Student: The target is an archaeal ArnR1-like winged helix-turn-helix domain-containing protein.

Target sequence: MKRRPNVLIMMELLELVIREPRGPTRLAQAANLNYQRCDEFIRMLSERGLIARDVREGHETYAATPKGVSLFMRWAEIFEELHLS

Starting antibody Fv: VH: QVQLVQSGGEVKKPGASVKVSCKASGYPFTLYRFSWVRQAPGQGLEWMGWISAEDGKTNYEQKFQGRVTMTTDTSTGTAYMELRSLTSDDTAVYYCARSFNVHVPGYSPLEGLVWGQGTTVTVSS VL: DIQLTQSPDSLAVSLGERATINCKSSQSLFDSDDQKNRLAWYQQKPGQPPKLLIYWASTRESGVPDRFSGSGSGTDFTLTISSLQAEDVAVYYCQQYLDSTWTFGGGTKVDIK

Modelled complex:
Amino acid sequence: MKRRPNVLIMMELLELVIREPRGPTRLAQAANLNYQRCDEFIRMLSERGLIARDVREGHETYAATPKGVSLFMRWAEIFEELHLS
Amino acid sequence: QVQLVQSGGEVKKPGASVKVSCKASGYPFTLYRFSWVRQAPGQGLEWMGWISAEDGKTNYEQKFQGRVTMTTDTSTGTAYMELRSLTSDDTAVYYCARSFNVHVPGYSPLEGLVWGQGTTVTVSS
Amino acid sequence: DIQLTQSPDSLAVSLGERATINCKSSQSLFDSDDQKNRLAWYQQKPGQPPKLLIYWASTRESGVPDRFSGSGSGTDFTLTISSLQAEDVAVYYCQQYLDSTWTFGGGTKVDIK
Repeated sequence: MKRRPNVLIMMELLELVIREPRGPTRLAQAANLNYQRCDEFIRMLSERGLIARDVREGHETYAATPKGVSLFMRWAEIFEELHLS
Repeated sequence: QVQLVQSGGEVKKPGASVKVSCKASGYPFTLYRFSWVRQAPGQGLEWMGWISAEDGKTNYEQKFQGRVTMTTDTSTGTAYMELRSLTSDDTAVYYCARSFNVHVPGYSPLEGLVWGQGTTVTVSS
Repeated sequence: DIQLTQSPDSLAVSLGERATINCKSSQSLFDSDDQKNRLAWYQQKPGQPPKLLIYWASTRESGVPDRFSGSGSGTDFTLTISSLQAEDVAVYYCQQYLDSTWTFGGGTKVDIK
């Protein structure tokens, strides 16, 4: 089974929460990850200040921070350059 | 250094239409909004409207409503602006500008703003 | 609709001197959600697209020299060039971006005296 590199999974998760805030179950499903592995990536992104946790009426969601948006945009520029060369 | 690439200058007669292209990158094209701004010779900047690359929604400045059509093509990463029923008052340089099409509290919608080089449209009889 | 009025229309300043440009909005540009004034300043040289200098009224864009500063709130805003350099000869525009629309001021031409 083909394994995606960690950086690609992290950028996929970050893009998903930039488009809209998401709970961990919806994130795991959208990124095709098991919940334990998705939780590990959520922690990595949270520790770096790229996403933030919000709990409303018992529902946990994650949303992008300004730092997360800026990092994703820089990554997208690098991705664009590598694709063109 | 990211820059949007616009189509070349055009000379048009009154009553004609012009369609200007603005090539962005392919990724992450659908996260962006494209504004169109024009500048007549010796004049200031005039906002014409925007289009969302996510869903194709537009917001046209009142002055251009009914004369302008903005579109995008996700497969090529290109935004378009068409202006119809041209008069000499439409002689200007037309710019596209890319901005972020999502709301993230604390993130400036102008951060990472990118402009095209401009397209000169001349309308003469 | 939000109207922006810049003053003066043109300004001649000696090299190394201070240049001051004002922008007045017909309504407050303060956004209560992010506690920021949604006012930007641009520099434009002939044949070039506008270059963003300042956003949120007072935040410099990356790579913009320290001599450029923005101030003001609500309806009254100022762009200051603390020590004018030869490369600062340009037209300067204020811009509002409060209501998901853009409005530009009429521009201020800055020249060396």

Tutor: Every structure and binding effect here is a computational prediction, with nothing measured experimentally.

Student: Numbering each chain sequentially, what does heavy-chain Y107L do?

Tutor: The modelled interaction is essentially unchanged, so the starting design remains the incumbent. At this CDR-H3 position, leucine lies against target P66 and V69 as tyrosine does, suggesting that an aliphatic side chain can cover this nonpolar patch too.

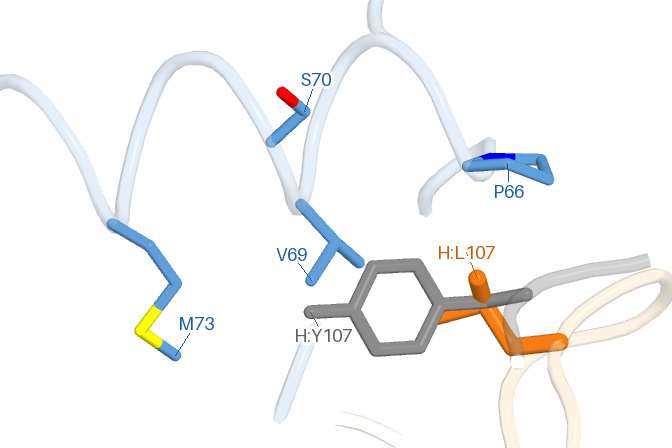
Heavy-chain Y107L, with the old side chain gray, the new one orange, and target P66, V69, S70 and M73 blue. In every panel, a dashed line is a polar contact in that particular model; only those that persist from model to model count as bonds in the text.

Student: What about heavy-chain G106S+Y107S?

Tutor: That is a large predicted loss. In the incumbent, heavy-chain G106 grazes target P66, while Y107 covers target P66 and V69. The mutant cannot be placed reliably. Small, polar serine may cover the patch poorly, though losing glycine could also matter.

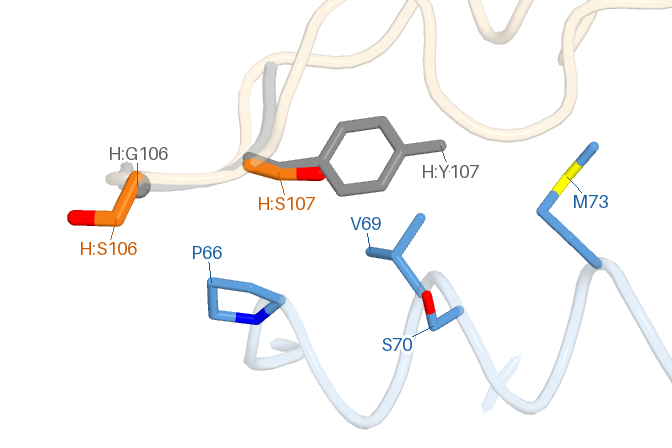
Heavy-chain G106S+Y107S beside target P66, V69, S70 and M73.

Student: And heavy-chain P105W+Y107S?

Tutor: It is far less likely to bind, by the model, and has no dependable binding arrangement. A proline that only brushes target P66 becomes bulky tryptophan, and the tyrosine is again removed. Either substitution could be responsible.

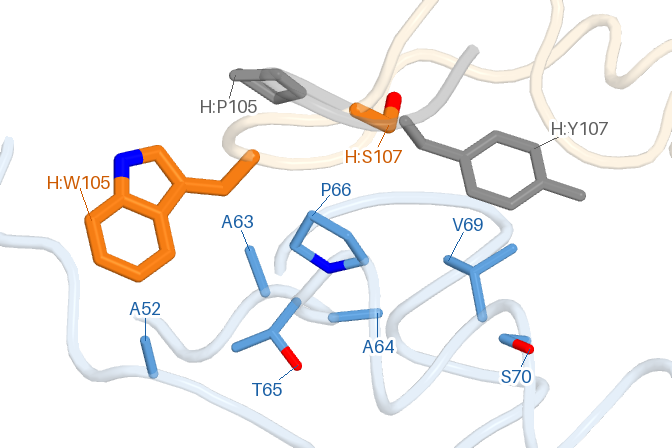
Heavy-chain P105W+Y107S near target A64, T65, P66 and V69.

Student: How does heavy-chain V102F fare?

Tutor: The modelled interaction gets stronger, making this the incumbent. The CDR-H3 valine hardly reaches target I18, whereas phenylalanine rests against target R19. Arginine offers a long side chain for a ring to lie on, which may explain the gain. Meanwhile, heavy-chain Y27 trades its hydrogen bond to target E15 for contact with target E80.

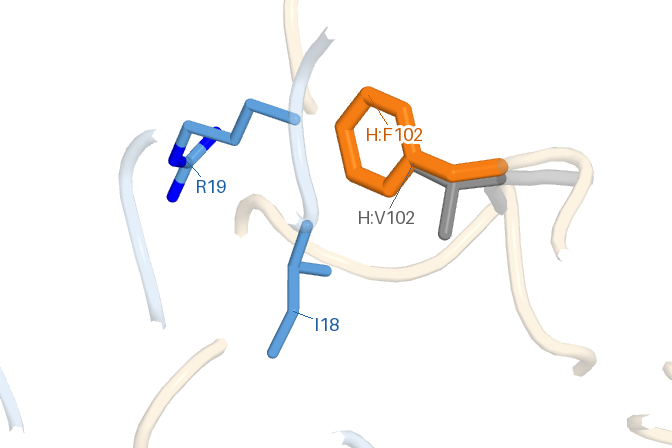
Heavy-chain V102F with target I18 and R19.

Student: What happens with heavy-chain Y32I+Y107R?

Tutor: The calculation strongly disfavors it. In the incumbent, Y32 in CDR-H1 leans on target M73, and heavy-chain Y107 covers target P66 and V69. Losing the first ring or bringing charge to the nonpolar patch could hurt, but the mutant's contacts are too uncertain to read.

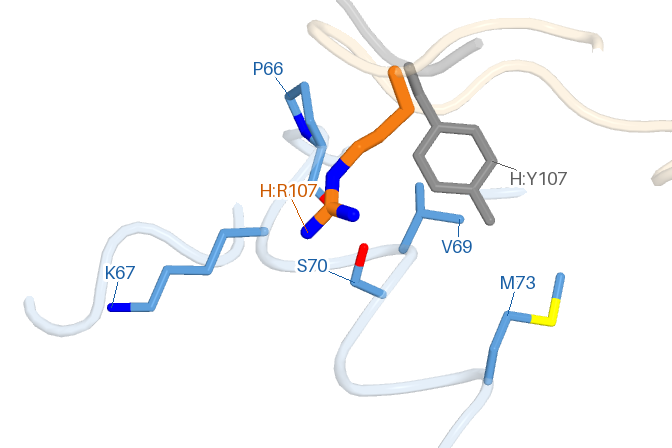
Heavy-chain Y107R, overlaid on the earlier design's pose, near target P66, K67 and V69.

Student: What does heavy-chain Y27R do?

Tutor: It is expected to hurt badly. This CDR-H1 tyrosine sits against target A76 and E80. Arginine might seem a natural partner for that glutamate, yet no convincing complex emerges, and the contacts do not say why.

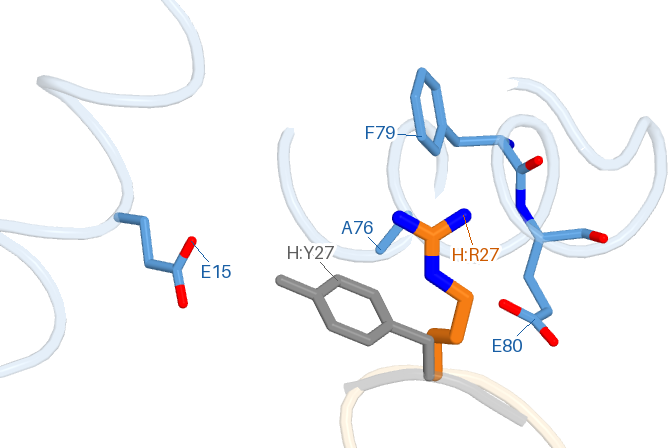
Heavy-chain Y27R, overlaid on the earlier design's pose, with target E15, A76, F79 and E80.

Student: And heavy-chain L31I+Y107Q?

Tutor: The modelled interaction gets much weaker, with no trustworthy placement. The incumbent's L31, in CDR-H1, nestles among target R19, F72 and M73. Isoleucine branches closer to the backbone and may fit differently, while glutamine makes heavy-chain position 107 polar. Their effects cannot be separated.

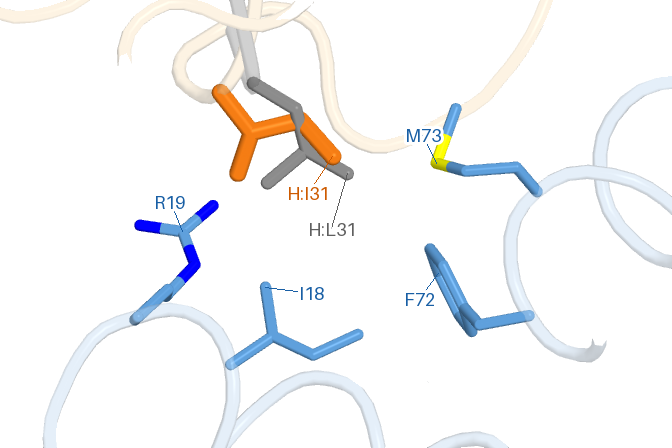
Heavy-chain L31I among target I18, R19, F72 and M73.

Student: What about heavy-chain Y32H?

Tutor: It brings a large predicted loss. Tyrosine touches target M73, but histidine keeps no stable contact with the target. Heavy-chain F102 picks up target I18, V69 and M73, while heavy-chain L31 loses M73 and F100 loses V69. A smaller, more polar ring seems a poor partner for the methionine.

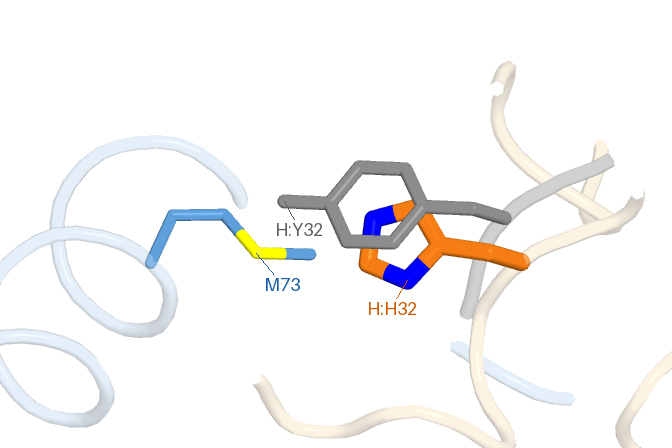
Heavy-chain Y32H beside target M73.

Student: How does heavy-chain T30E+Y32V come out?

Tutor: By the model, binding is much less likely, and the geometry is unresolved. Heavy-chain T30 in CDR-H1 hydrogen-bonds to target R19 in the incumbent. Glutamate could in principle pair with that arginine, but the mutant gives up both the threonine hydroxyl and the ring against target M73.

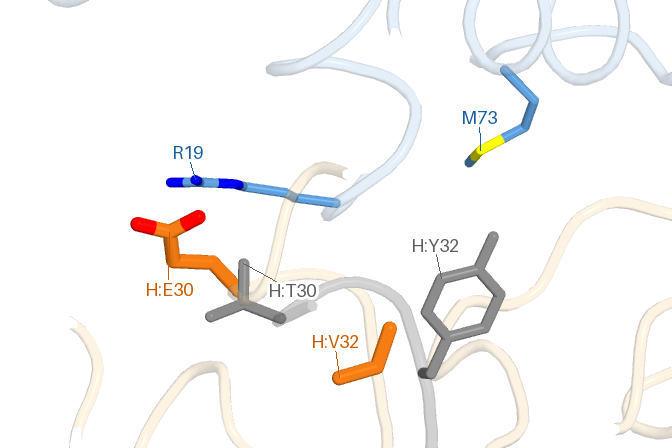
Heavy-chain T30E+Y32V with target R19 and M73.

Student: And heavy-chain F102V + light-chain R38L?

Tutor: The modelled interaction gets weaker. The restored valine only skims target I18 and R19, giving up the ring's packing against R19. Light-chain position 38, in CDR-L1, has no lasting target contact as either residue, so the reversion is the likelier cause.

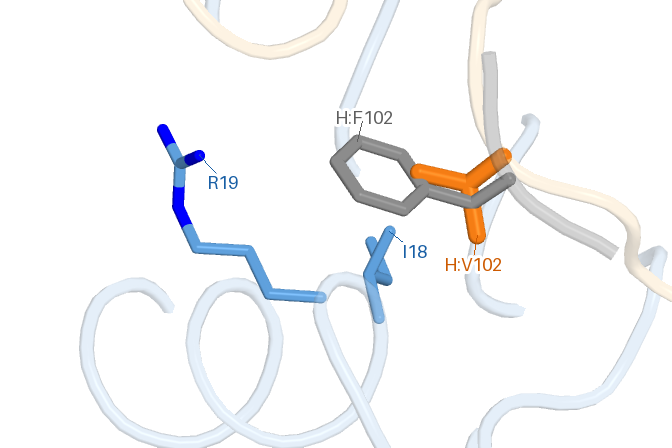
Heavy-chain F102V with target I18 and R19.

Student: What comes of heavy-chain G106V+Y107R?

Tutor: It is heavily disfavored by the calculation, which finds no reliable docking. Valine may restrict the loop where glycine passes target P66, and arginine is a doubtful match for the nonpolar surface of target P66 and V69. Neither is tested alone.

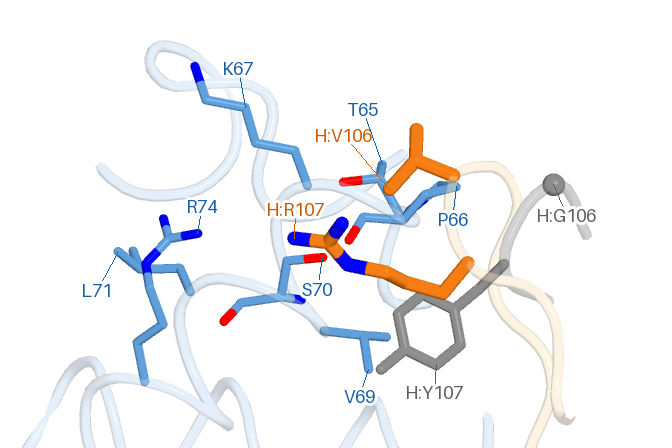
Heavy-chain G106V+Y107R, overlaid on the earlier design's pose, near target T65, P66, K67 and V69.

Student: What about heavy-chain P28T+Y32F?

Tutor: This is a predicted gain, and both substitutions join V102F in the incumbent. In CDR-H1, proline's contact with target A76 gives way to threonine's with target M73. Phenylalanine keeps the contact with M73, suggesting that tyrosine's hydroxyl is dispensable. Heavy-chain Y27 also gains target W75 and loses E80. The credit belongs to the pair.

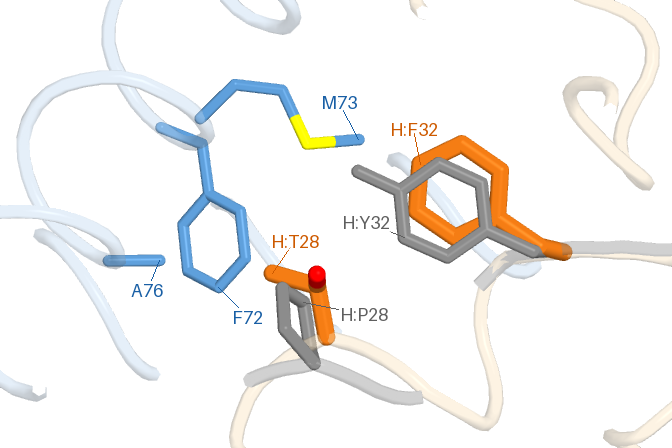
Heavy-chain P28T+Y32F beside target F72, M73 and A76.

Student: How does heavy-chain T28M+E54D do?

Tutor: It is expected to hurt considerably. Methionine contacts target A76 instead of M73, and heavy-chain Y27 loses target W75. In CDR-H2, aspartate forms a salt bridge with target R19, which glutamate only grazes. That bridge apparently does not offset the other changes.

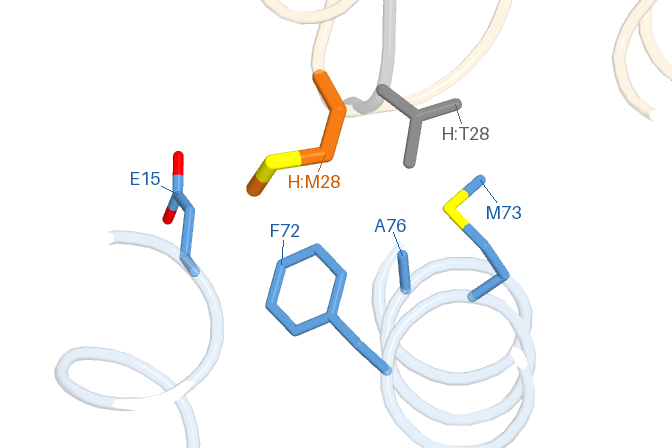
Heavy-chain T28M near target E15, F72, M73 and A76.

Student: And heavy-chain Y27R+Y107L?

Tutor: The calculation favors it, and it becomes the incumbent. Arginine lies along target W75, A76 and F79 as tyrosine does, probably using its hydrocarbon stretch, and leucine retains target P66 and V69. Elsewhere, heavy-chain E54 gains a salt bridge to target R19, while heavy-chain F102 moves from R19 to target I18 and V69.

Earlier, Y27R alone is a large predicted loss and Y107L alone is neutral. The difference may lie in their pairing or in the background, which now includes P28T+Y32F.

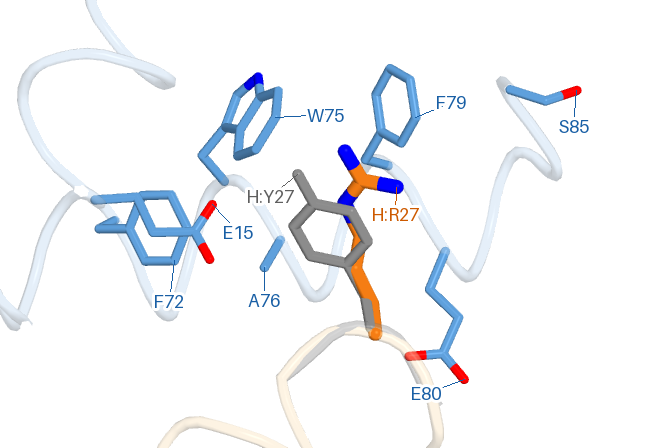
Heavy-chain Y27R with target W75, A76, F79 and E80.

Student: What does heavy-chain L31F+F102K do?

Tutor: The model makes it less likely to bind. Phenylalanine keeps leucine's partners and adds target E15 and I18. Lysine lies against target R19 and hydrogen-bonds to its backbone, but abandons the old ring's contacts with target I18, V69 and M73. The salt bridge from heavy-chain E54 also disappears. These losses plausibly outweigh the additions.

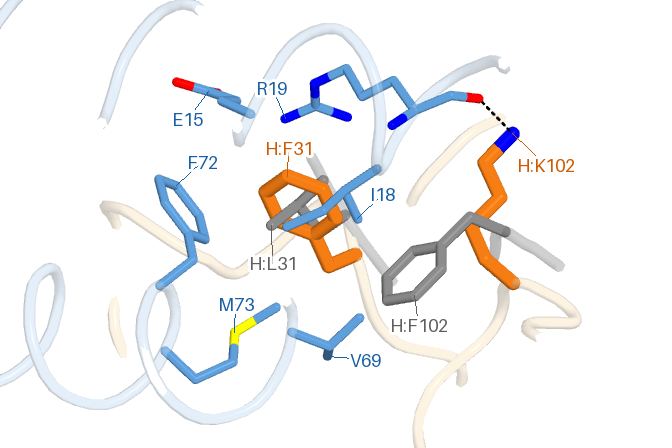
Heavy-chain L31F+F102K among target E15, I18, R19, V69, F72 and M73.

Student: What about heavy-chain L31Q+F32M?

Tutor: The predicted loss is large, and no credible bound arrangement remains. Both original residues touch target M73, with leucine also reaching target R19 and F72. A polar amide and a flexible chain may be poor replacements on this largely hydrophobic surface.

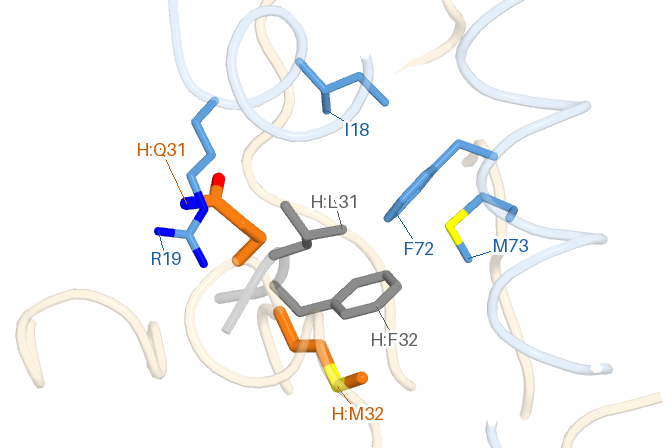
Heavy-chain L31Q+F32M near target I18, R19, F72 and M73.

Student: How does heavy-chain L31Y fare?

Tutor: The modelled interaction weakens. Tyrosine retains target R19, F72 and M73 and adds hydrogen bonds to target E15 and R19. However, heavy-chain F32 loses target M73, and heavy-chain V104 loses target P66. The larger side chain may make its bonds at the expense of packing elsewhere.

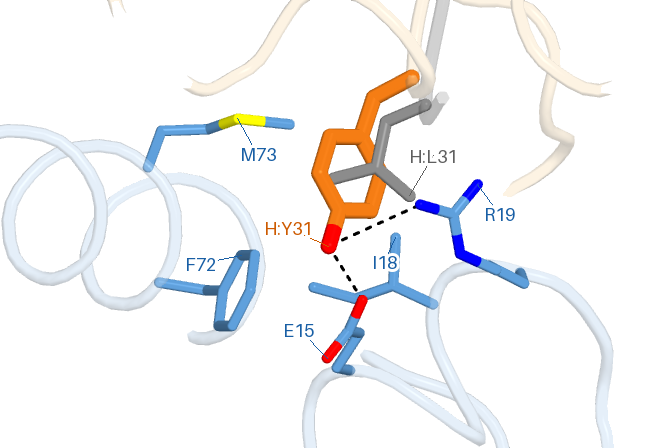
Heavy-chain L31Y with target E15, R19, F72 and M73.

Student: And heavy-chain G106P?

Tutor: It is expected to hurt greatly. Proline presses against target T65 and P66, where glycine only brushes P66. Yet the salt bridge from heavy-chain E54 breaks, heavy-chain L31 loses target M73, and heavy-chain F102 shifts from target I18 to R19. A stiffer backbone may reposition CDR-H3 and disturb the wider fit.

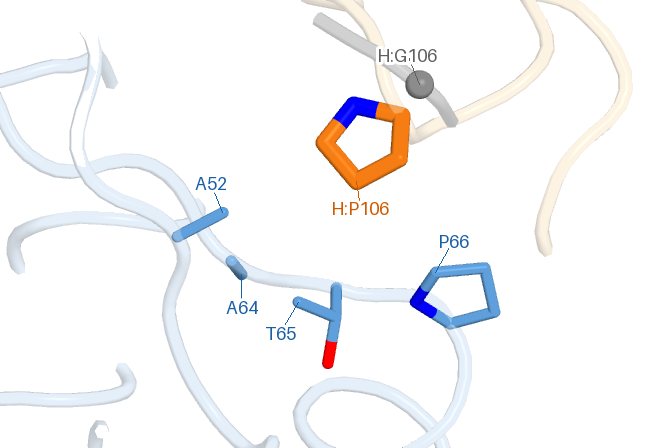
Heavy-chain G106P, with the old binder overlaid on the new pose, near target A52, A64, T65 and P66.

Student: Which design comes out best overall?

Tutor: The incumbent carrying heavy-chain Y27R+P28T+Y32F+V102F+Y107L. By the model, it is far more likely to bind than the starting design, and its interface is predicted with confidence.

Final sequence: VH: QVQLVQSGGEVKKPGASVKVSCKASGRTFTLFRFSWVRQAPGQGLEWMGWISAEDGKTNYEQKFQGRVTMTTDTSTGTAYMELRSLTSDDTAVYYCARSFNFHVPGLSPLEGLVWGQGTTVTVSS VL: DIQLTQSPDSLAVSLGERATINCKSSQSLFDSDDQKNRLAWYQQKPGQPPKLLIYWASTRESGVPDRFSGSGSGTDFTLTISSLQAEDVAVYYCQQYLDSTWTFGGGTKVDIK

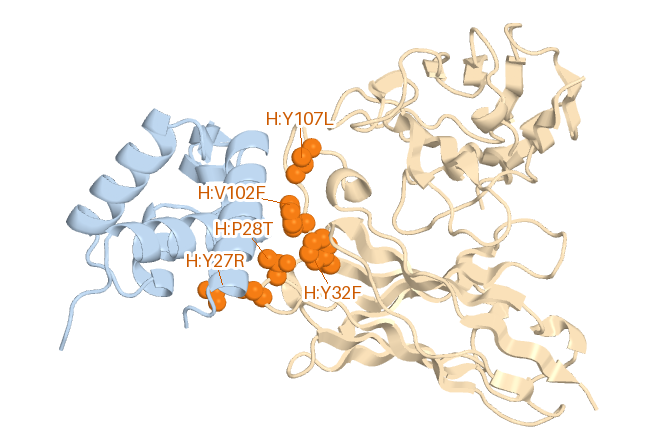
The whole final complex, with the target pale blue, the binder pale orange, and side chains that differ from the start as orange spheres.

Student: So what does this target want from a binder?

Tutor: The predictions favor hydrophobic coverage of its helical face by the heavy-chain loops. Heavy-chain T28, L31, F32, F100 and F102 surround target M73, with leucine preferred at 31, phenylalanine or tyrosine at 32, and phenylalanine at 102. Heavy-chain V104 and a leucine or tyrosine at 107 cover target P66 and V69. Heavy-chain position 27 lays a large side chain along target W75, A76 and F79, though arginine is favored there only in combination with other substitutions. Target R19 takes polar partners, hydrogen-bonding with heavy-chain T30 and pairing with heavy-chain E54.

The calculation disfavors mutants that replace heavy-chain G106, put serine, glutamine or arginine at 107, or give up the six-membered ring at 32, although much of that evidence comes from paired substitutions. It also disfavors extra hydrogen bonds or salt bridges when they come at the cost of the packing around target M73.